Client: The target is plasmid mobilization relaxosome protein MobC from Megamonas, and the binder is an 89-residue minibinder. Every structure and every outcome we discuss is a model's prediction, and no experiment has tested any of them.

Target sequence: MKKKSPRLQLNIRLTPEQNELIKQKLEQTQISKTQLIIDSINNNPIYIIPNLEQTISQIKYLGNKVNELSNKIETKDENTEKLLQEIQQGCDEFWQLLKSLKQEKQKQV
Starting binder, the first reference: NNDYFVLSKEEIEEIIEFIDKVLDKSEKLISSSSKDLLGEEFFEEFLKLLAVGKPLALIVSDKKKKKRLLEKIEKAYEKFKEFKEEFEE

Structure prediction before any mutation:
Amino acid sequence: MKKKSPRLQLNIRLTPEQNELIKQKLEQTQISKTQLIIDSINNNPIYIIPNLEQTISQIKYLGNKVNELSNKIETKDENTEKLLQEIQQGCDEFWQLLKSLKQEKQKQV
Amino acid sequence: NNDYFVLSKEEIEEIIEFIDKVLDKSEKLISSSSKDLLGEEFFEEFLKLLAVGKPLALIVSDKKKKKRLLEKIEKAYEKFKEFKEEFEE
Repeated sequence: MKKKSPRLQLNIRLTPEQNELIKQKLEQTQISKTQLIIDSINNNPIYIIPNLEQTISQIKYLGNKVNELSNKIETKDENTEKLLQEIQQGCDEFWQLLKSLKQEKQKQV
Repeated sequence: NNDYFVLSKEEIEEIIEFIDKVLDKSEKLISSSSKDLLGEEFFEEFLKLLAVGKPLALIVSDKKKKKRLLEKIEKAYEKFKEFKEEFEE
């Protein structure tokens, strides 16, 4: 039995910037051009952060490791302590941002 | 893994800003501290953070910001690789 749908060609004109955006999206998602277009039409933009759960966990783990390092340092170098605190705070803020975005985006579905 | 996330331009820029801050402070820490103080685990986790940051930087629409951030990530990557190699001696 032969089941074959005809394939049609879609020709579009793009600026260099538009073409680069599409290439970046294809690299990030590893899907075909056809699938990218159809998904975009049906379901809104393709999402940018693959493995969001792993990303959130990695940021939290880095912050925890910075905190552990701060507790292990016996030297009272004020500059080193300040930098470690700022990195830990940055990781915590980043983790909170990602967690907030995850919760907010899940409610939109 | 198929976990994808729809982000606005503003949300992406917020994420990039936090990555940029962490990169800046981490680079200063490495430059001002001995490798024995930080330990190998810190650098392994930081390299994983860089691997997350690079795909995010590629979607930044401001070309100046994108280029600057990608250069920071690449420089940090090279510096952490050099430091990790010294640690393994």

Client: The first mutant combines I12M and K25R, both on the binder's first helix, with S33T in the loop after it. Is I12M, K25R, S33T an upgrade?

Consultant: Yes, a predicted upgrade, and it becomes the reference. Ile12 has no steady target contact, whereas Met12 reaches target Tyr47. Lys25 already pairs with target Glu86 and lies against Ile87; Arg25 keeps both and adds Leu83. Residue 33 stays at the margin of target Thr80. The longer side chains at 12 and 25 probably help by covering more surface, but the three edits can't be separated.

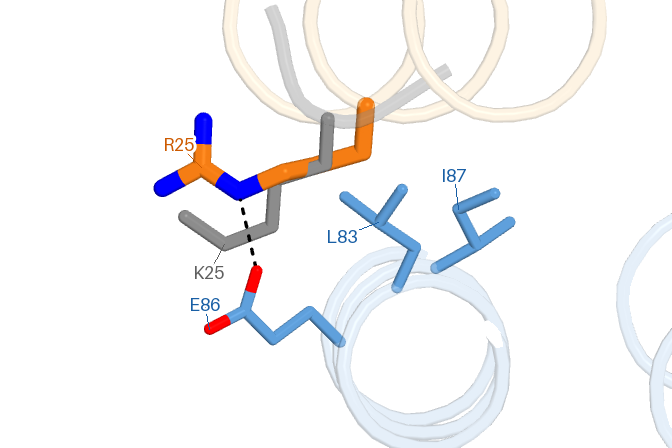
K25R, with the old side chain in gray, the new one in orange and target residues Leu83, Glu86 and Ile87 in blue. Each close-up shows one of several predicted models, with close polar atoms joined by dashes; the discussion ignores those that don't recur across predictions.

Client: Next come F5D, on the binder's first strand, and S32V, at the end of helix 1. Is this binder improved by F5D, S32V?

Consultant: It appears not; predicted binding worsens by a large margin, so the reference stays. Phe5 sits against target Leu52, Leu101 and Lys105, while Ser32 only grazes Thr80 and Leu83. In the mutant, neither new residue is placed dependably. A likely reason is that a small, charged Asp can't replace a large aromatic ring among leucines, though S32V came along with it.

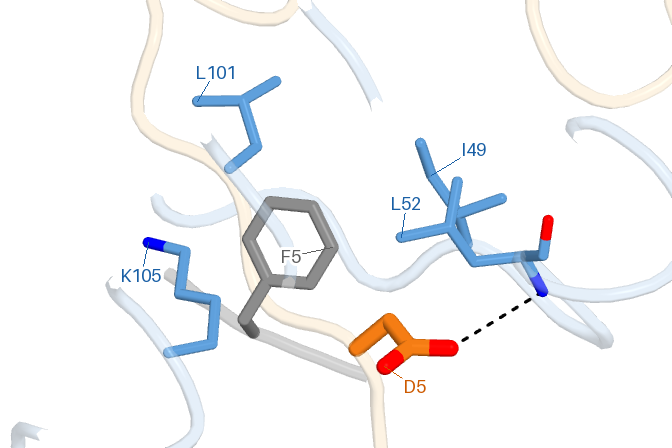
F5D, shown with target residues Ile49, Leu52, Leu101 and Lys105.

Client: Now a single edit back on helix 1. Identify the impact of R25S on the binding strength of this binder.

Consultant: Predicted binding strength is unaffected, and the reference stays. Arg25 touches target Leu83 and Ile87 and forms a salt bridge with Glu86. Ser25 gives up Leu83 and the salt bridge, but still hydrogen-bonds to Glu86 and touches Ile87. That remaining polar contact may be enough here, so the arginine looks useful rather than essential.

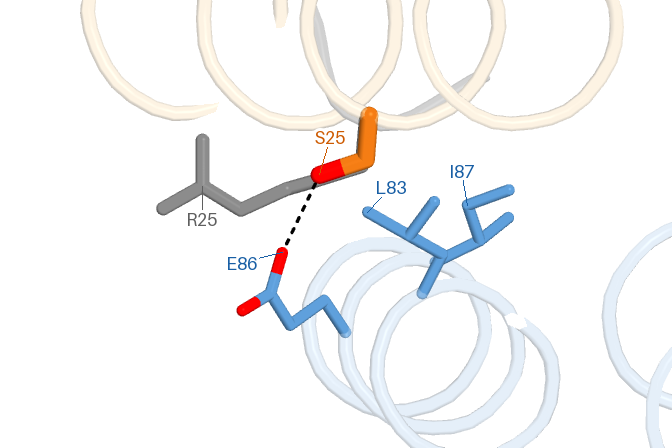
R25S, shown with target residues Leu83, Glu86 and Ile87.

Client: The next mutant changes three neighbors where strand 1 runs into the loop before helix 1: V6M, L7A and S8H. Is it an upgrade?

Consultant: No, more of a sidegrade by prediction, and the reference stays. Val6 offers only a backbone hydrogen bond to target Lys105; Met6 lies on Ile46 and Ile48 instead. Leu7 covers Tyr47 and Ile49, whereas Ala7 keeps just a backbone pairing with Tyr47. His8, like Ser8, makes only marginal contact. Met6's added greasy surface may offset what Ala7 loses, but the edits weren't separated.

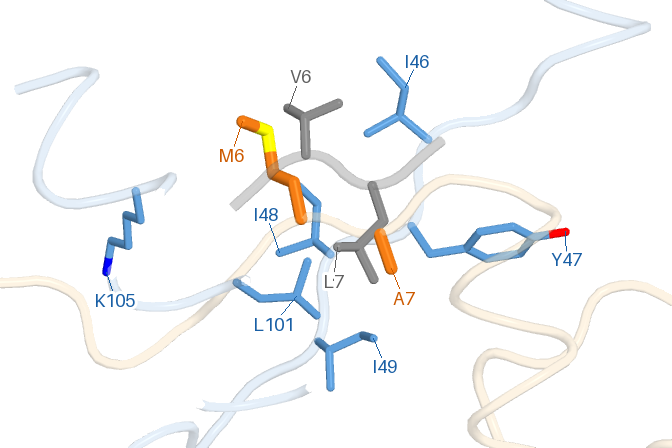
L7A and V6M, shown with target residues Ile46, Tyr47, Ile48, Ile49, Leu101 and Lys105.

Client: Position 7 again, this time alone. Is this binder improved by L7Y?

Consultant: It appears not; predicted binding worsens, and the reference keeps Leu7. That leucine rests on target Tyr47 and Ile49, and the model finds no reliable position for Tyr7. The bulkier, more polar tyrosine probably suits this spot poorly.

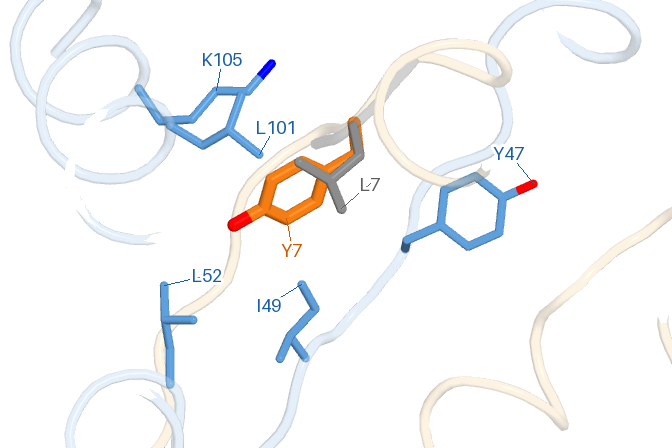
L7Y, shown with target residues Tyr47, Ile49, Leu52, Leu101 and Lys105.

Client: Two helix 1 edits follow: K9P, at its start, and F18G, midway along. Identify the impact of K9P, F18G on the binding strength of this binder.

Consultant: Predicted binding strength increases, and this mutant becomes the reference. The contacts don't explain it well. Phe18 lies on target Glu93, Phe94 and Leu97, and Gly18 leaves only a slight touch on Phe94. Residue 9 is peripheral throughout, near Tyr47 as lysine and near Asn43 as proline. Elsewhere, binder Asp3 gains a backbone pairing with target Ile49. Neither edit can be credited alone.

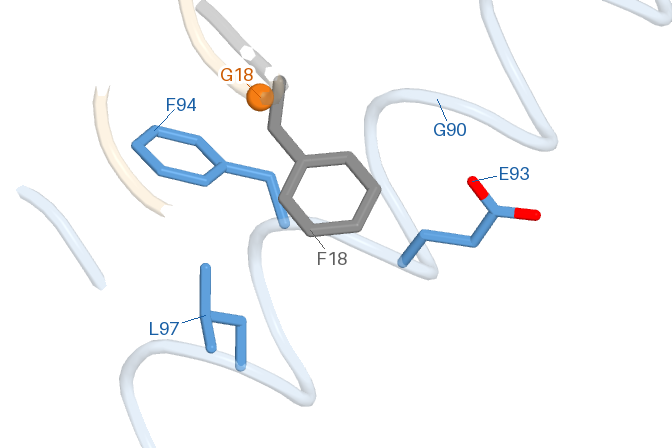
F18G, shown with target residues Gly90, Glu93, Phe94 and Leu97.

Client: Now K21R on helix 1, with S61D in the loop after helix 2. Is K21R, S61D an upgrade?

Consultant: No, more of a sidegrade by prediction, so the reference stays. Lys21 contacts target Gly90 and forms a salt bridge with Glu93; Arg21 keeps the salt bridge but leaves Gly90. Ser61 only brushes Tyr47, while Asp61 hydrogen-bonds to it. Arginine and lysine carry the same positive charge, which may be why so little changes at 21.

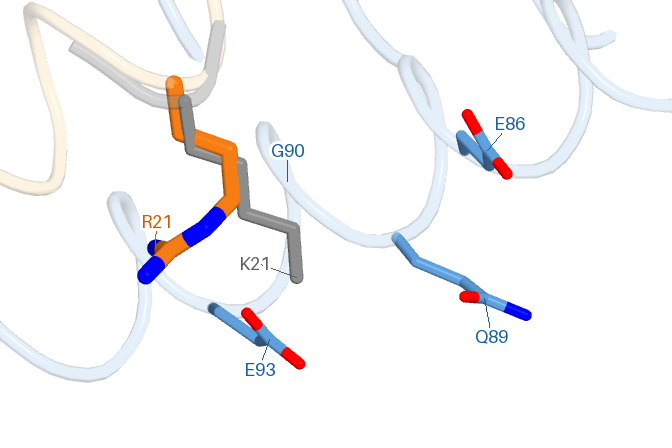
K21R, shown with target residues Glu86, Gln89, Gly90 and Glu93.

Client: The next pair is N2V, near the binder's start, and I59W, at the end of helix 2. Is this binder improved by N2V, I59W?

Consultant: It appears not; predicted binding worsens, and the reference stays. Asn2 sits on target Ile48, but Val2 has no steady contact. Ile59 touches Tyr47 and Ile49, and Trp59 holds only Tyr47. Asp3 also loses its backbone pairing with Ile49. Tryptophan may simply be too large for this site, though N2V could share the blame.

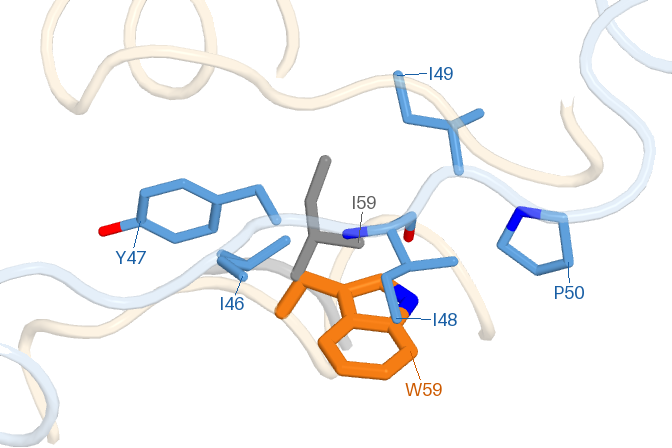
I59W, shown with target residues Ile46, Tyr47, Ile48, Ile49 and Pro50.

Client: One edit on helix 2 now. Identify the impact of G53F on the binding strength of this binder.

Consultant: Predicted binding strength increases, and the mutant becomes the reference. Gly53 has no side chain to offer and only skims target Thr55. Phe53 reaches Ile59 and Phe94. The likely gain is a large aromatic surface against greasy neighbors, and because the edit stands alone, the credit is its own.

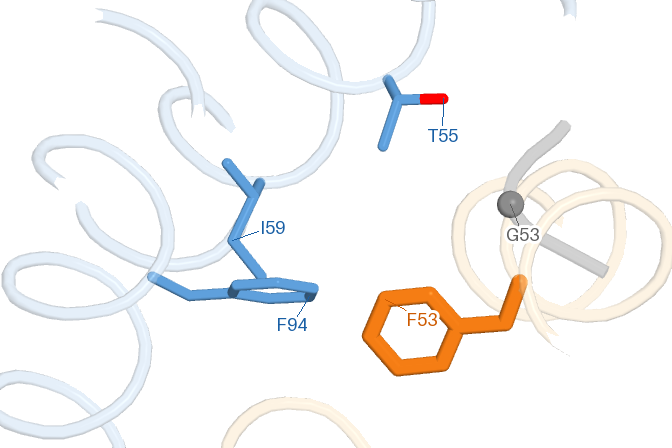
G53F, shown with target residues Thr55, Ile59 and Phe94.

Client: Next, L7F in the loop before helix 1 is paired with I15L on that helix. Is L7F, I15L an upgrade?

Consultant: No, a predicted downgrade, so the reference stays. Leu7 now touches target Tyr47 and Leu101 and shares a backbone hydrogen bond with Pro45. Phe7 keeps both side-chain contacts and adds Ile49, but loses the backbone bond. Residue 15 stays on Phe94 either way. Phe7's extra bulk may disturb the local fit, though the pair leaves that unproven.

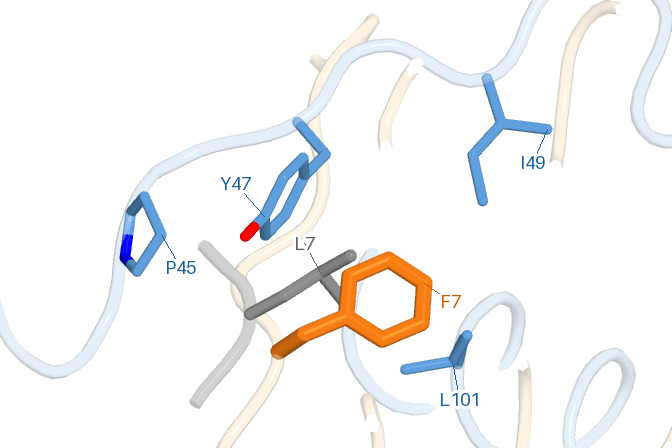
L7F, shown with target residues Pro45, Tyr47, Ile49 and Leu101.

Client: Helix 1 again, with I15V and G18R together. Is this binder improved by them?

Consultant: It appears not; predicted binding doesn't change, and the reference stays. Val15 remains on target Phe94, as Ile15 does. Gly18 hardly meets Phe94, while Arg18 lies across Phe94 and Leu97. Those added contacts bring no predicted gain, perhaps because a charged side chain gets little from greasy neighbors.

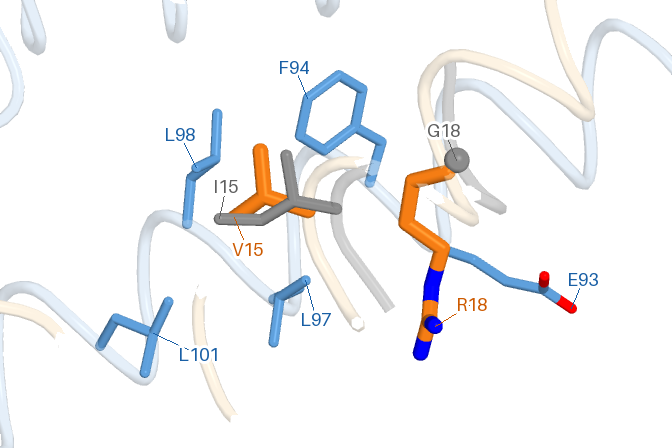
I15V and G18R, shown with target residues Glu93, Phe94, Leu97, Leu98 and Leu101.

Client: Two adjacent helix 1 residues change next. Identify the impact of K21L, V22I on the binding strength of this binder.

Consultant: Predicted binding strength increases, and this mutant becomes the reference. Lys21 has its salt bridge with target Glu93 and a contact with Gly90; Leu21 gives up the salt bridge and only skims Glu86 and Gly90. Val22 has just marginal contacts, whereas Ile22 settles against Cys91. The larger aliphatic at 22 may fill space better, but the two edits weren't tested apart.

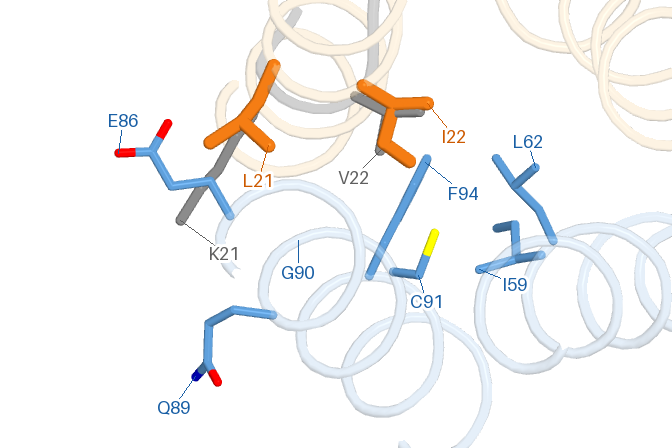
V22I and K21L, shown with target residues Ile59, Leu62, Glu86, Gln89, Gly90, Cys91 and Phe94.

Client: Now Y4S on strand 1, with S61K in the loop after helix 2. Is Y4S, S61K an upgrade?

Consultant: No, more of a sidegrade by prediction, and the reference stays. Tyr4 lies on target Ile46, and its backbone hydrogen-bonds to Lys105. Ser4 keeps only faint contacts with Ile46, Tyr47 and Ile48. Lys61 gains Pro45 and Tyr47, where Ser61 merely brushes Tyr47. The loss at 4 and the gain at 61 may cancel out.

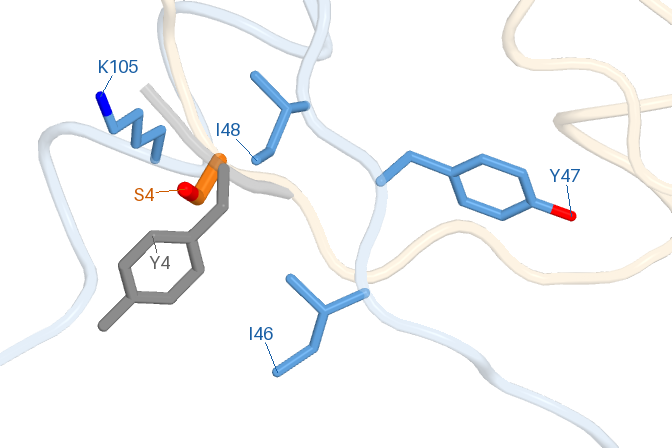
Y4S, shown with target residues Ile46, Tyr47, Ile48 and Lys105.

Client: M12L and G18K, both on helix 1, come next. Is this binder improved by M12L, G18K?

Consultant: It appears not; predicted binding stays level, and so does the reference. Leu12 touches target Tyr47 just as Met12 does. Lys18 gains Phe94 and a salt bridge with Glu93, where Gly18 has almost nothing. Opposite charges suit each other there, yet the pair shows no net benefit, and the contacts don't say why.

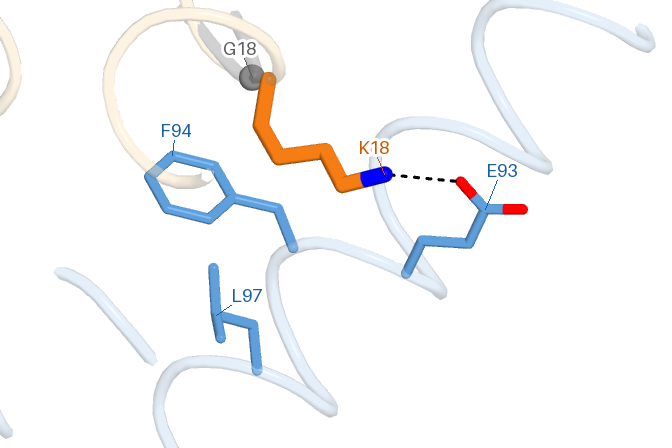
G18K, shown with target residues Glu93, Phe94 and Leu97.

Client: Then Y4F on strand 1 with F46M on helix 2. Identify the impact of Y4F, F46M on the binding strength of this binder.

Consultant: Predicted binding strength is unaffected, and the reference stays. Phe4 keeps Tyr4's contact with target Ile46 and the backbone bond to Lys105, and adds Ile48. Met46 stays on Leu62, as Phe46 does. Both swaps keep large, mostly greasy side chains, which probably explains the small effect.

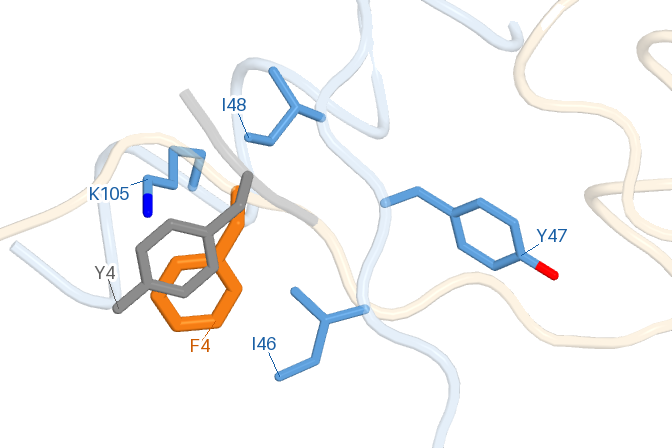
Y4F, shown with target residues Ile46, Tyr47, Ile48 and Lys105.

Client: And S61K by itself, in the loop after helix 2. Is it an upgrade?

Consultant: No, more of a sidegrade by prediction, so the reference is unchanged. Ser61 only grazes target Tyr47, while Lys61 lies on Pro45 and Tyr47. Binder Phe53, however, loses its contact with Ile59, which may offset the gain.

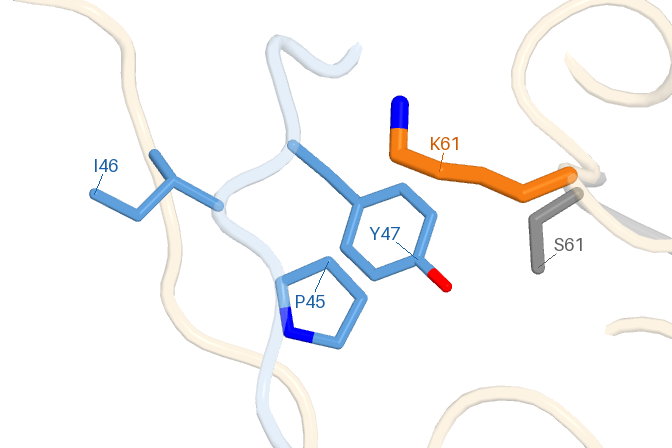
S61K, shown with target residues Pro45, Ile46 and Tyr47.

Client: Which design is best overall, and what does this target want from a binder?

Consultant: The K21L, V22I mutant, which also carries I12M, K25R, S33T, K9P, F18G and G53F. It is predicted to be far better than the starting design.

Best design: NNDYFVLSPEEMEEIIEGIDLILDRSEKLISSTSKDLLGEEFFEEFLKLLAVFKPLALIVSDKKKKKRLLEKIEKAYEKFKEFKEEFEE

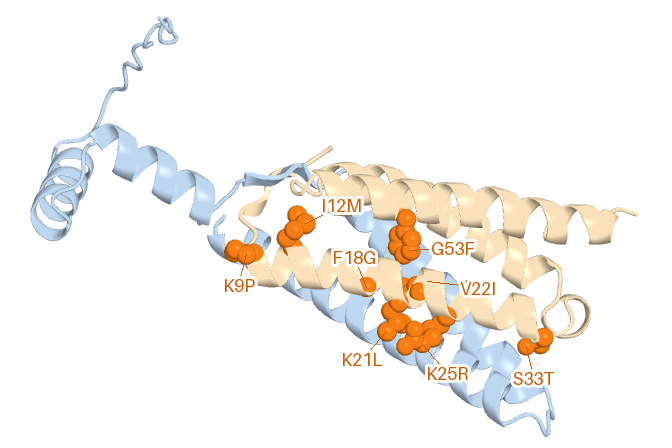
The whole final complex, with the target in pale blue, the binder in pale orange and the side chains that differ from the start as orange spheres.

Consultant: The predictions favor greasy side chains along the middle of the interface. Phe53 has the clearest support: alone, it improves on glycine by reaching target Ile59 and Phe94. Phe5, among Ile49, Leu52 and Leu101, should stay large and greasy; the mutant with Asp there fares far worse, though S32V accompanied it. Position 7 favors leucine over tyrosine, and probably over phenylalanine, while alanine passes in company. Ile59 looks safer than tryptophan, with N2V as a confounder. Ile22 beside Cys91 belongs to an improved pair, so its own share is unknown.

Client: And the polar positions?

Consultant: Near target Glu86, position 25 wants a side chain that can make a polar contact: arginine and serine are predicted to do equally well. Binder Glu41 pairs with target Lys65, a sensible match of charges, but no edit tests it. Positions 4, 18 and 61 tolerate quite different side chains, so new contacts there promise little. What to avoid is charge in the greasy center, extra bulk at position 7, and the assumption that more contacts mean stronger predicted binding.